# Designing a minibinder against a HigA family antidote protein

The site on this HigA family addiction module antidote protein poses a problem of mixed chemistry. Phenylalanines, an isoleucine and a leucine lie among glutamates, small polar residues and an arginine, so a binder must cover a greasy surface without stranding the charges around it.

Target sequence: MTRITTHPGEILKEEFLVPMELSARQLALAIDIPANRITEILRGRRSVTADTALRLARYFNTSAEFWMNLQVAHDLSKAAAESKKELKRIKPAV

Starting binder, 84 residues: MSEKEREELEEAIKRAAKPGQGPLVPALSELIEKEAHDPEYRAKFYEAVEYARKNVKSPKRRERLDHVRDVFEALLRELERKNR

This is the structural model for those sequences.
Amino acid sequence: MTRITTHPGEILKEEFLVPMELSARQLALAIDIPANRITEILRGRRSVTADTALRLARYFNTSAEFWMNLQVAHDLSKAAAESKKELKRIKPAV
Amino acid sequence: MSEKEREELEEAIKRAAKPGQGPLVPALSELIEKEAHDPEYRAKFYEAVEYARKNVKSPKRRERLDHVRDVFEALLRELERKNR
């Protein structure tokens, strides 16, 4: 049984911002993104896009792929959990 | 993997799960760079995380172990892509 993995916004909040004592407003200014977009990401209500991933990577010295991999895993696990029965009805082509 | 190596991995994971133990992502990046090319190590890492998750009582520590697992997976996928 596969759990829904952690949203990248939670990782950003708990593993970057909180330990660094960095506010959402400070981050938004540093990477030139509207503050409300950052707060929506931190609350798990908005996806990290490729553009945001590149900005986070630059600022925190990670890869952009790190953020995108977290987002992909979260999206897939959530969709799989929500659509399990519907997906089983789809017959494989091969 | 030796029994000593497994015990050290489990202890490191339990330590990482405590609040305020320092930055998670750099620590896991270093670990992956040194050890995670070995599929046996990867399997033992996930096994150790699940063992730790079942044995901690704190919801906050359990949540951080979920972070450890999900961050490790994200970094591992990055490594696998680079090696293609």

All structures and outcomes here are computed, from models evaluated at the interface, and none is measured. Each mutant is made from the baseline, the best design so far, and compared with it. Changes are always in the binder, and the contact partners named are always the target's.

## Tyrosine in place of His67

His67, in the binder's fourth helix, packs on the target's Thr6, Glu10, Ile11 and Glu14 and hydrogen-bonds to Glu10 and Glu15. The change is predicted to be tolerated, and the baseline stays. Tyrosine covers much the same patch and keeps the bond to Glu15, though not to Glu10. Either polar ring seems to suit this spot.

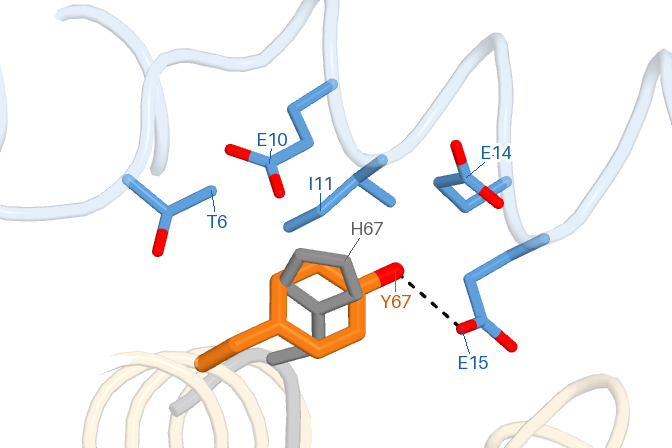
Tyrosine in place of His67 near Thr6, Glu10, Ile11, Glu14 and Glu15, with the old side chain gray, the new one orange and target residues blue. These views use one predicted model apiece and draw its polar contacts as dashes; some don't hold up in repeat predictions, and the text doesn't count them.

## Glutamine in place of Leu24 and Leu75, glutamate in place of His67, aspartate in place of Glu78

The leucines pack on the target's Glu15 and Phe66, respectively, His67 covers the Ile11 patch, and Glu78 hydrogen-bonds to Ser63. This mutant ranks far lower. The pose shifts, with the binder's Glu67 pairing with the target's Arg3, Gln75 bonding to Ser63, and Gln24 and Asp78 out of contact. Repulsion from the target's glutamates and lost nonpolar cover may both contribute.

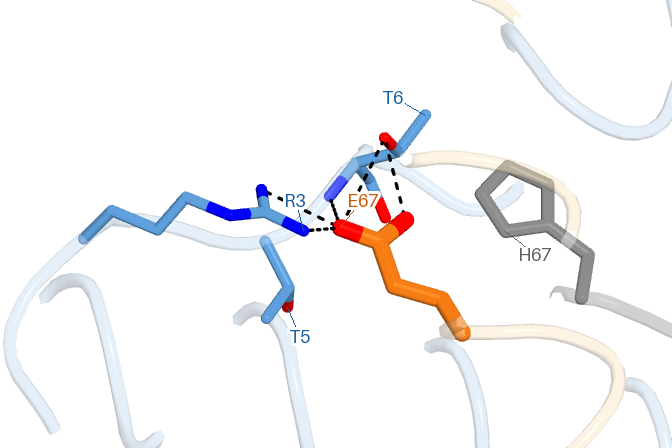
Glutamate in place of His67 near the target's Arg3, Thr5 and Thr6, with the old binder laid onto the new pose.

## Phenylalanine in place of Asp66

Asp66, in the fourth helix, packs on the target's Arg3 and forms a salt bridge with it. The mutant ranks about level and is not kept. The ring still lies against Arg3, so packing may substitute for the charge pair.

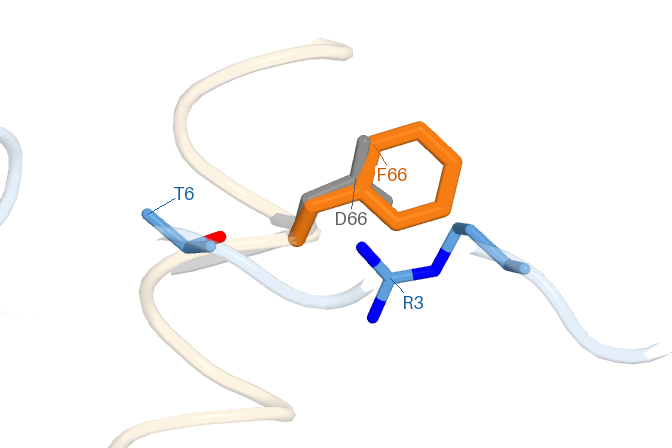
Phenylalanine in place of Asp66 near the target's Arg3 and Thr6.

## Phenylalanine in place of Val25, tyrosine in place of Glu35 and His67, lysine in place of Glu63

Val25, in the second helix, packs on the target's Phe16 and Phe66. Glu35 makes no steady contact, Glu63 sits near the like-charged Glu10, and His67 covers the Ile11 patch. The combination is predicted to be advantageous and becomes the baseline.

The binder's Phe25 reaches both target phenylalanines and adds packing and a backbone hydrogen bond with Glu15. Tyr67 sits as it did alone, while Tyr35 and Lys63 have no steady partner. Fuller packing and relief of repulsion are plausible causes, but no single change can take the credit.

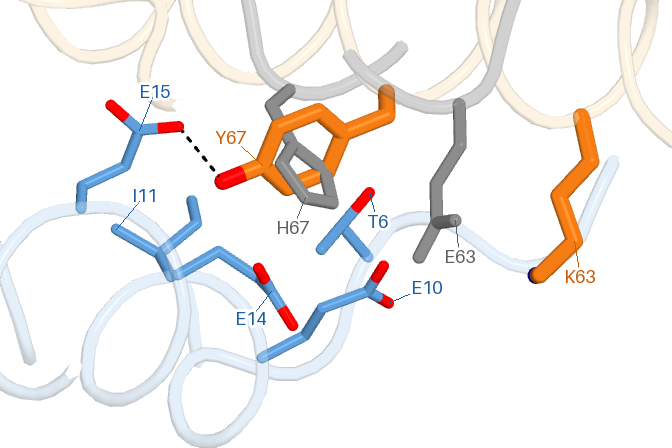
Tyrosine in place of His67 and lysine in place of Glu63, with the target's Thr6, Glu10, Ile11, Glu14 and Glu15.

## Tyrosine in place of Leu24, valine in place of Phe25, glutamate in place of Asp66, glutamine in place of Arg77

Leu24 and Phe25 make backbone hydrogen bonds with the target's Glu15, and Phe25 packs on Phe16 and Phe66. Asp66 pairs with Arg3, and Arg77 grazes Asn69. The calculation strongly disfavors this mutant. Tyr24 packs on the target's Glu15 and Pro19, but Val25 only brushes Glu15, and the salt bridges to Arg3 and Glu65 disappear. Withdrawal from the aromatic patch is a likely contributor.

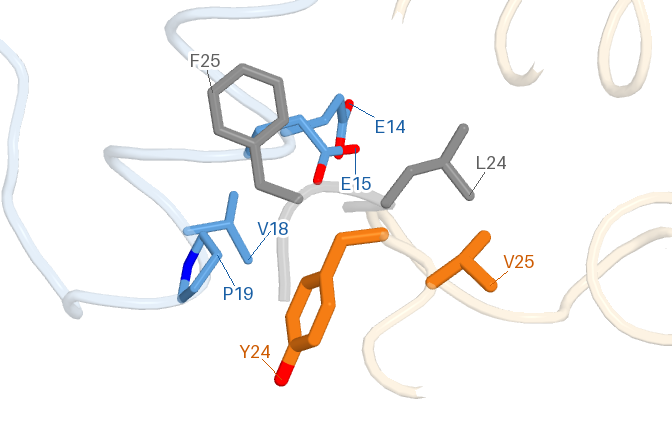
Valine in place of Phe25 and tyrosine in place of Leu24 near the target's Glu14, Glu15, Val18 and Pro19, with the old binder laid onto the new pose.

## Glutamate in place of Pro26

Pro26, in the second helix, has no steady target contact. The change is neutral by the score and is not adopted. Glutamate finds no partner either.

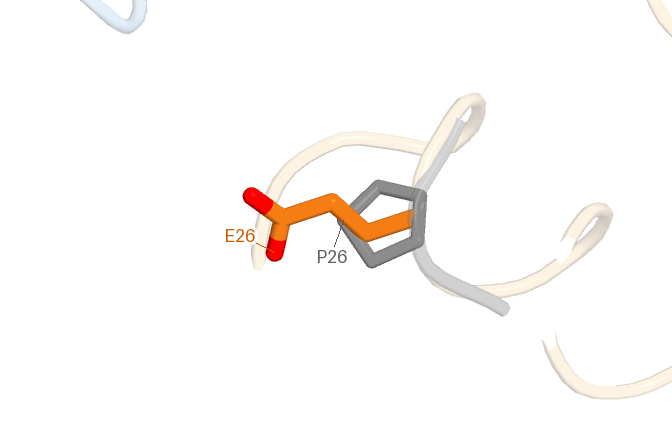
Glutamate in place of Pro26, with no target residue close enough to draw.

## Leucine in place of Phe25, asparagine in place of Asp66, histidine in place of Arg69, alanine in place of Arg81

Phe25 covers the target's aromatic patch, Asp66 and Arg81 form salt bridges with Arg3 and Glu65, and Arg69 sits near the like-charged Arg3. The set is predicted to be tolerated, leaving the baseline unchanged. Leu25 holds the target's Glu15 and Phe16 but not Phe66. Both salt bridges go, while His69 hydrogen-bonds to Arg3. Those bridges may be dispensable, or the new bond may offset their loss.

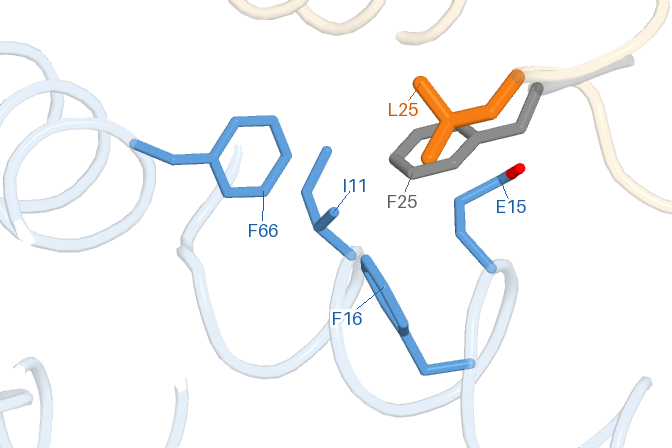
Leucine in place of Phe25 near the target's Ile11, Glu15, Phe16 and Phe66.

## Asparagine in place of Phe25, glutamate in place of Ala74, isoleucine in place of Leu75, methionine in place of Arg81

Phe25 lies on the aromatic patch, Ala74 packs on the target's Phe66 and Leu70, Leu75 now lacks steady contact, and Arg81 pairs with Glu65. The mutant is far inferior by the score, and no reliable binding arrangement emerges. Polar groups at two nonpolar contacts could explain this.

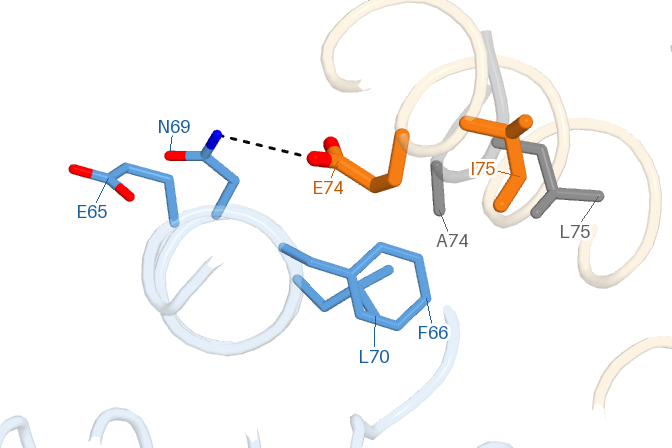
Glutamate in place of Ala74 and isoleucine in place of Leu75 near the target's Glu65, Phe66, Asn69 and Leu70.

## Glycine in place of Gln21

Gln21 lies in the loop before the second helix, without steady target contact. The change is favored by the calculation and joins the baseline. Glycine touches nothing either. Elsewhere, the binder's Arg81 gains packing on the target's Ser63, and Pro23 loses its packing on Glu15. The contacts do not explain the gain, though glycine may ease the loop's turn.

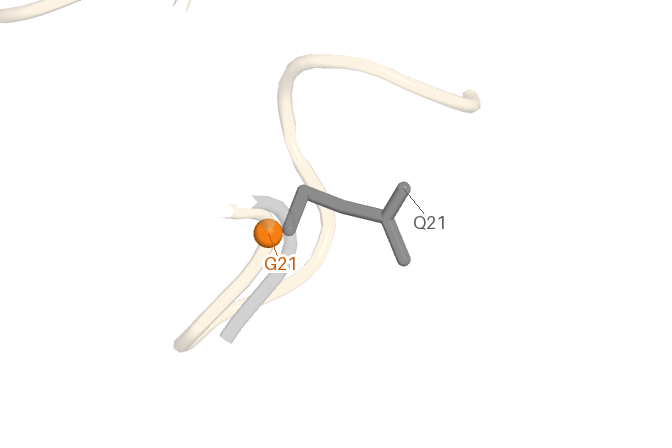
Glycine in place of Gln21, with no target residue near enough to show.

## Alanine in place of Pro23, serine in place of Asp66 and Ala74, tyrosine in place of Glu78

Pro23 packs on the target's Pro19, Asp66 pairs with Arg3, and Ala74 meets Phe66 and Leu70. Glu78 hydrogen-bonds to the side chain and backbone of Ser63 and packs on Phe66. These changes are predicted to be severely damaging, and the model cannot place the binder with confidence. Disturbing the neighboring contacts at binder positions 74 and 78 may be responsible.

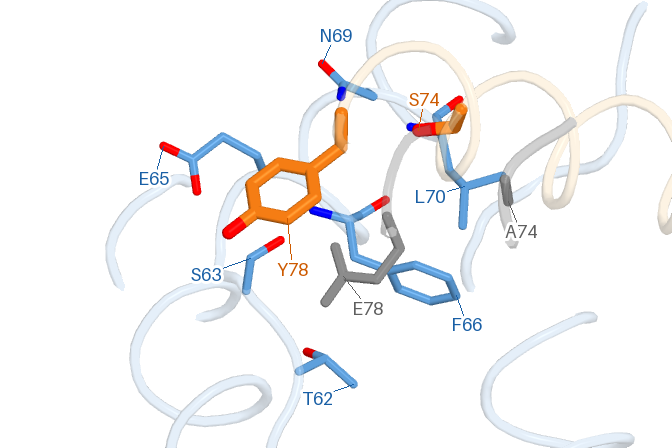
Tyrosine in place of Glu78 and serine in place of Ala74, laid onto the earlier pose near the target's Ser63, Phe66 and Leu70.

## Glutamate in place of Arg15

The binder's Arg15, in the first helix, has no steady target contact. The mutant ranks about the same and is set aside. The reversed charge is also unpartnered, probably too remote to matter.

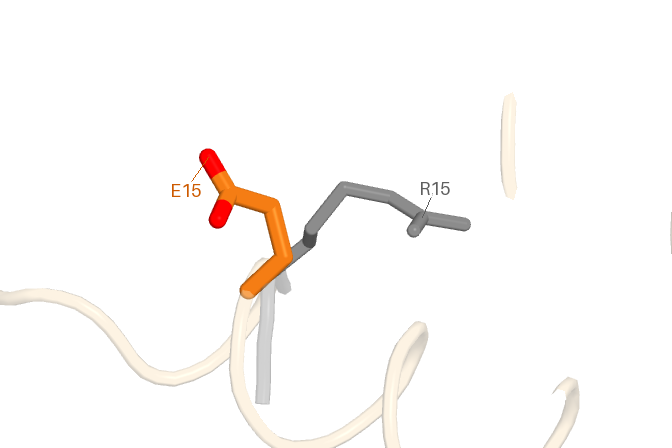
Glutamate in place of the binder's Arg15, with no target residue in drawing range.

## Tyrosine in place of Pro23, isoleucine in place of Leu24 and Arg81, asparagine in place of Phe25

Pro23 rests on the target's Pro19, Leu24 and Phe25 bond to Glu15, Phe25 covers the aromatic patch, and Arg81 engages Ser63 and Glu65. Together the changes are predicted to weaken binding greatly. Tyr23 reaches the target's Phe16 and Thr62 and bonds to the Glu15 backbone, but Asn25 loses contact, Ile24 merely skims Glu15, and Ile81 only packs on Glu65. The new ring apparently cannot offset these losses.

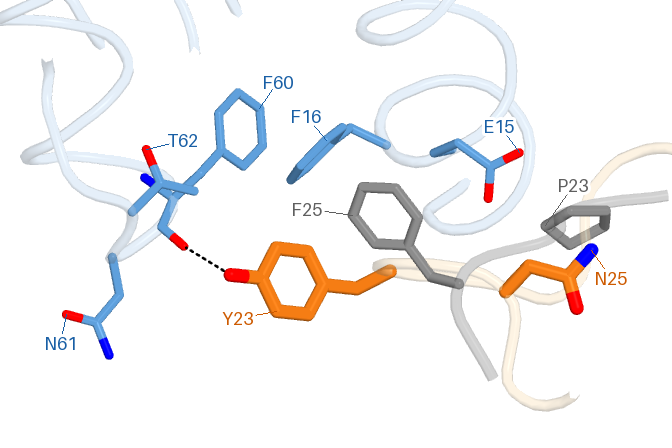
Tyrosine in place of Pro23 and asparagine in place of Phe25 near the target's Glu15, Phe16 and Thr62, with the old binder laid onto the new pose.

## Arginine in place of Lys82

Lys82, at the end of the fourth helix, makes no steady target contact. The calculation is indifferent, so lysine stays. Arginine keeps the charge and likewise finds no partner.

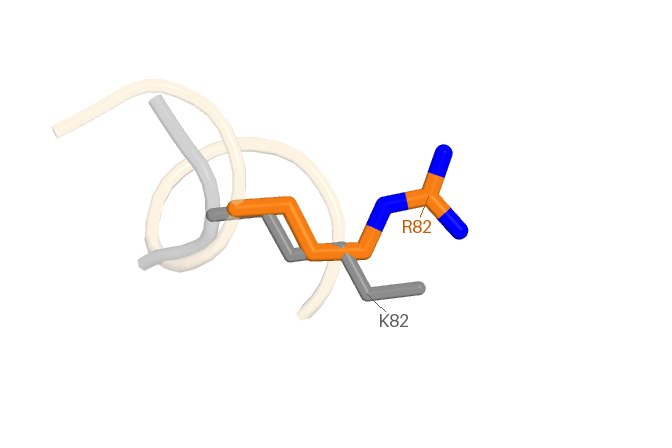
Arginine in place of Lys82, with no target residue close enough to appear.

## Glutamate in place of Asp66, arginine in place of Ala74, lysine in place of Arg77, glutamine in place of Glu78

Asp66 pairs with the target's Arg3, Ala74 sits against Phe66 and Leu70, Arg77 grazes Asn69, and Glu78 bonds to Ser63. The mutant ranks much lower and yields no dependable pose. A long, charged arginine on alanine's nonpolar seat is the most drastic change, though its effect is not isolated.

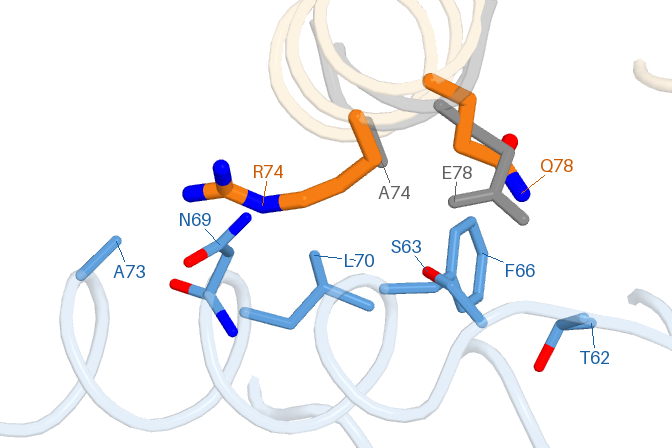
Glutamine in place of Glu78 and arginine in place of Ala74, laid onto the earlier pose near the target's Ser63, Phe66, Asn69 and Leu70.

## Valine in place of Tyr67

Tyr67 packs on the target's Thr6, Glu10, Ile11 and Glu15 and hydrogen-bonds to Glu15. This single change is predicted to be highly damaging. Valine scarcely reaches Thr6, Glu10 and Ile11, and the binder's Phe25 also loses its hold on Glu15. The site seems to need the reach and polar group that tyrosine and histidine both supply.

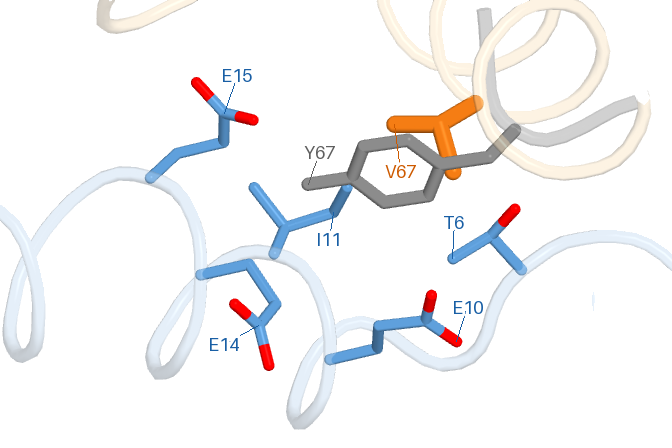
Valine in place of Tyr67 near the target's Thr6, Glu10, Ile11, Glu14 and Glu15.

## Tryptophan in place of Phe25, glutamine in place of Asp70, phenylalanine in place of Glu78, proline in place of Arg81

Phe25 covers the aromatic patch, Asp70 pairs with the target's Arg3 and hydrogen-bonds to Thr6, and Glu78 and Arg81 engage Ser63. The mutant is heavily disfavored, with no trustworthy placement. Crowding by tryptophan, lost polar anchors and proline in a helix are all possible causes.

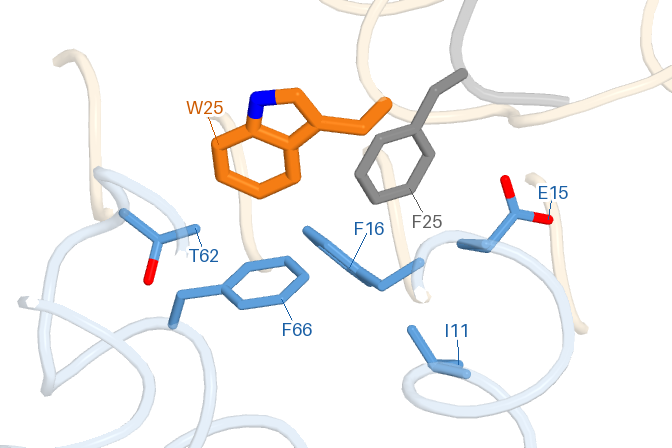
Tryptophan in place of Phe25 near the target's Ile11, Glu15, Phe16, Thr62 and Phe66.

## Alanine in place of Arg77

Arg77, in the fourth helix, only brushes the target's Asn69. The change is predicted to be tolerated but is not carried forward. Alanine makes no steady contact, suggesting that the long side chain adds little.

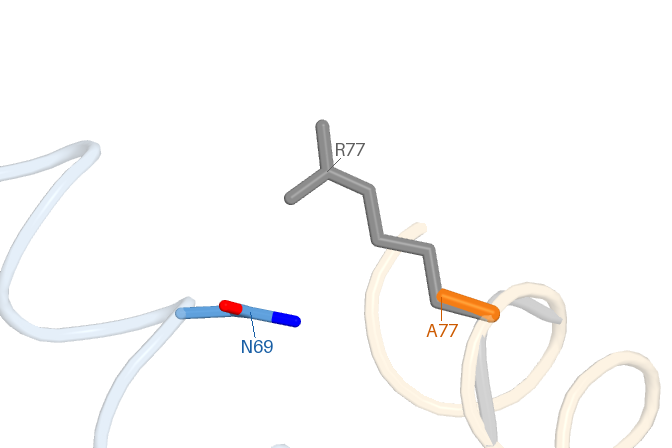
Alanine in place of Arg77 near the target's Asn69.

## Aspartate in place of Leu24, histidine in place of Tyr67 and Arg81, glutamine in place of Glu78

Leu24 and Tyr67 hydrogen-bond to the target's Glu15, while Glu78 and Arg81 hold Ser63, and Arg81 also pairs with Glu65. By the score, this mutant is markedly inferior. Asp24 and His81 lose contact, Gln78 no longer bonds to the target's Ser63 backbone, and His67 resumes its original contacts. Histidine matched tyrosine earlier, so suspicion falls more on the added acid near Glu15 and the looser grip on Ser63.

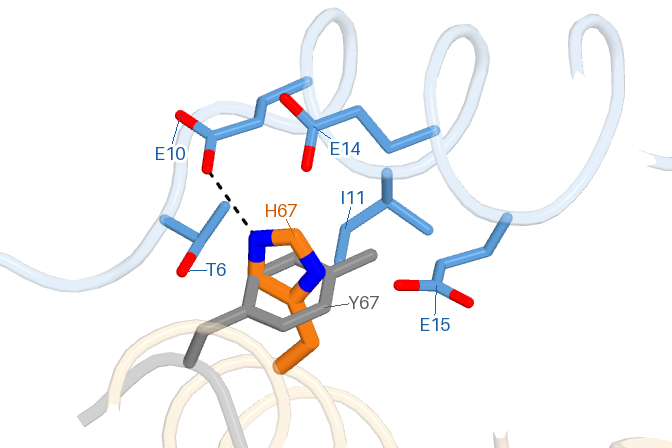
Histidine in place of Tyr67 near the target's Thr6, Glu10, Ile11, Glu14 and Glu15.

## Arginine in place of Pro23, isoleucine in place of Val71, methionine in place of Ala74, aspartate in place of Glu78

Pro23 packs on the target's Pro19, Val71 on Ile11, and Ala74 on Phe66 and Leu70, while Glu78 holds Ser63 and Phe66. The mutant ranks far below the baseline. Arg23 still meets the target's Pro19, and Ile71 and Met74 add contacts with Glu15 and Asn69, respectively. The shorter Asp78 bonds to Ser63 but loses its backbone and Phe66. The added bulk may hinder close seating of the helix.

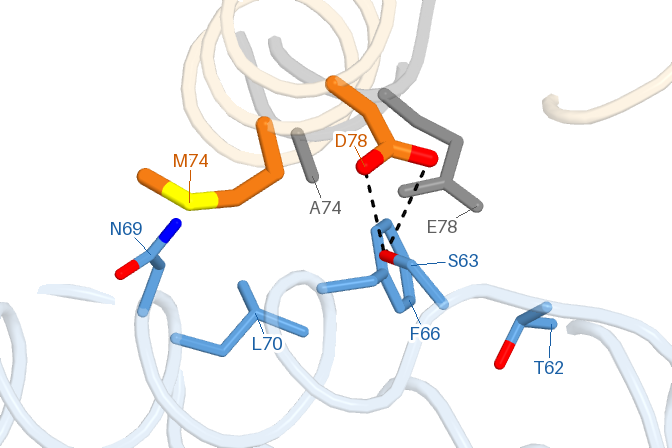
Methionine in place of Ala74 and aspartate in place of Glu78 near the target's Thr62, Ser63, Phe66, Asn69 and Leu70.

## The resulting design and what the target wants

The best design carries Gly21, Phe25, Tyr35, Lys63 and Tyr67. It ranks above the start, and its interface is predicted with confidence.

Final sequence: MSEKEREELEEAIKRAAKPGGGPLFPALSELIEKYAHDPEYRAKFYEAVEYARKNVKSPKRRKRLDYVRDVFEALLRELERKNR

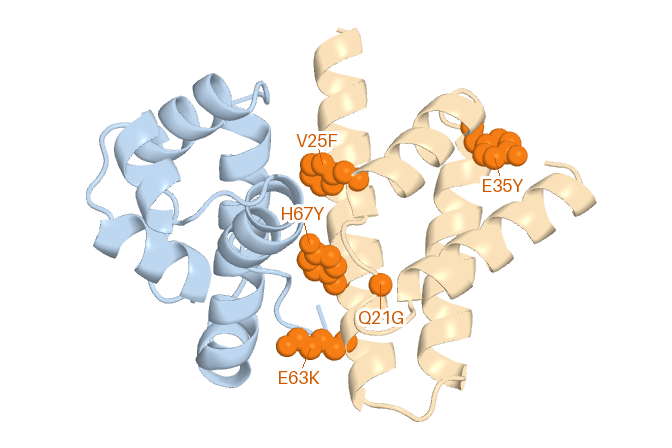
The whole final complex, with the target pale blue, the binder pale orange and side chains that differ from the start as orange spheres.

The predictions favor a ring with a polar group at binder position 67, tyrosine or histidine, spanning the target's Thr6, Glu10 and Ile11 and bonding to Glu15. At position 25 they favor phenylalanine against the target's Phe16 and Phe66, with leucine tolerated in one combination. Glycine is preferred to glutamine at loop position 21, although it makes no contact.

Along the fourth helix, the favored design keeps Asp70 on the target's Arg3 and Thr6, Val71 on Ile11, Ala74 on Phe66 and Leu70, and Glu78 on Ser63. Every mutant altering these binder positions ranks far lower, but each has several changes, so their individual importance is inferred. Binder positions 15, 26, 66, 77 and 82 each accept the single change tried.

The calculations argue most directly against shrinking position 67 to valine. With less certainty, they also argue against asparagine at 25, bulky or polar residues at 74, replacing Glu78, and acids at 24 or 67 beside the target's glutamates.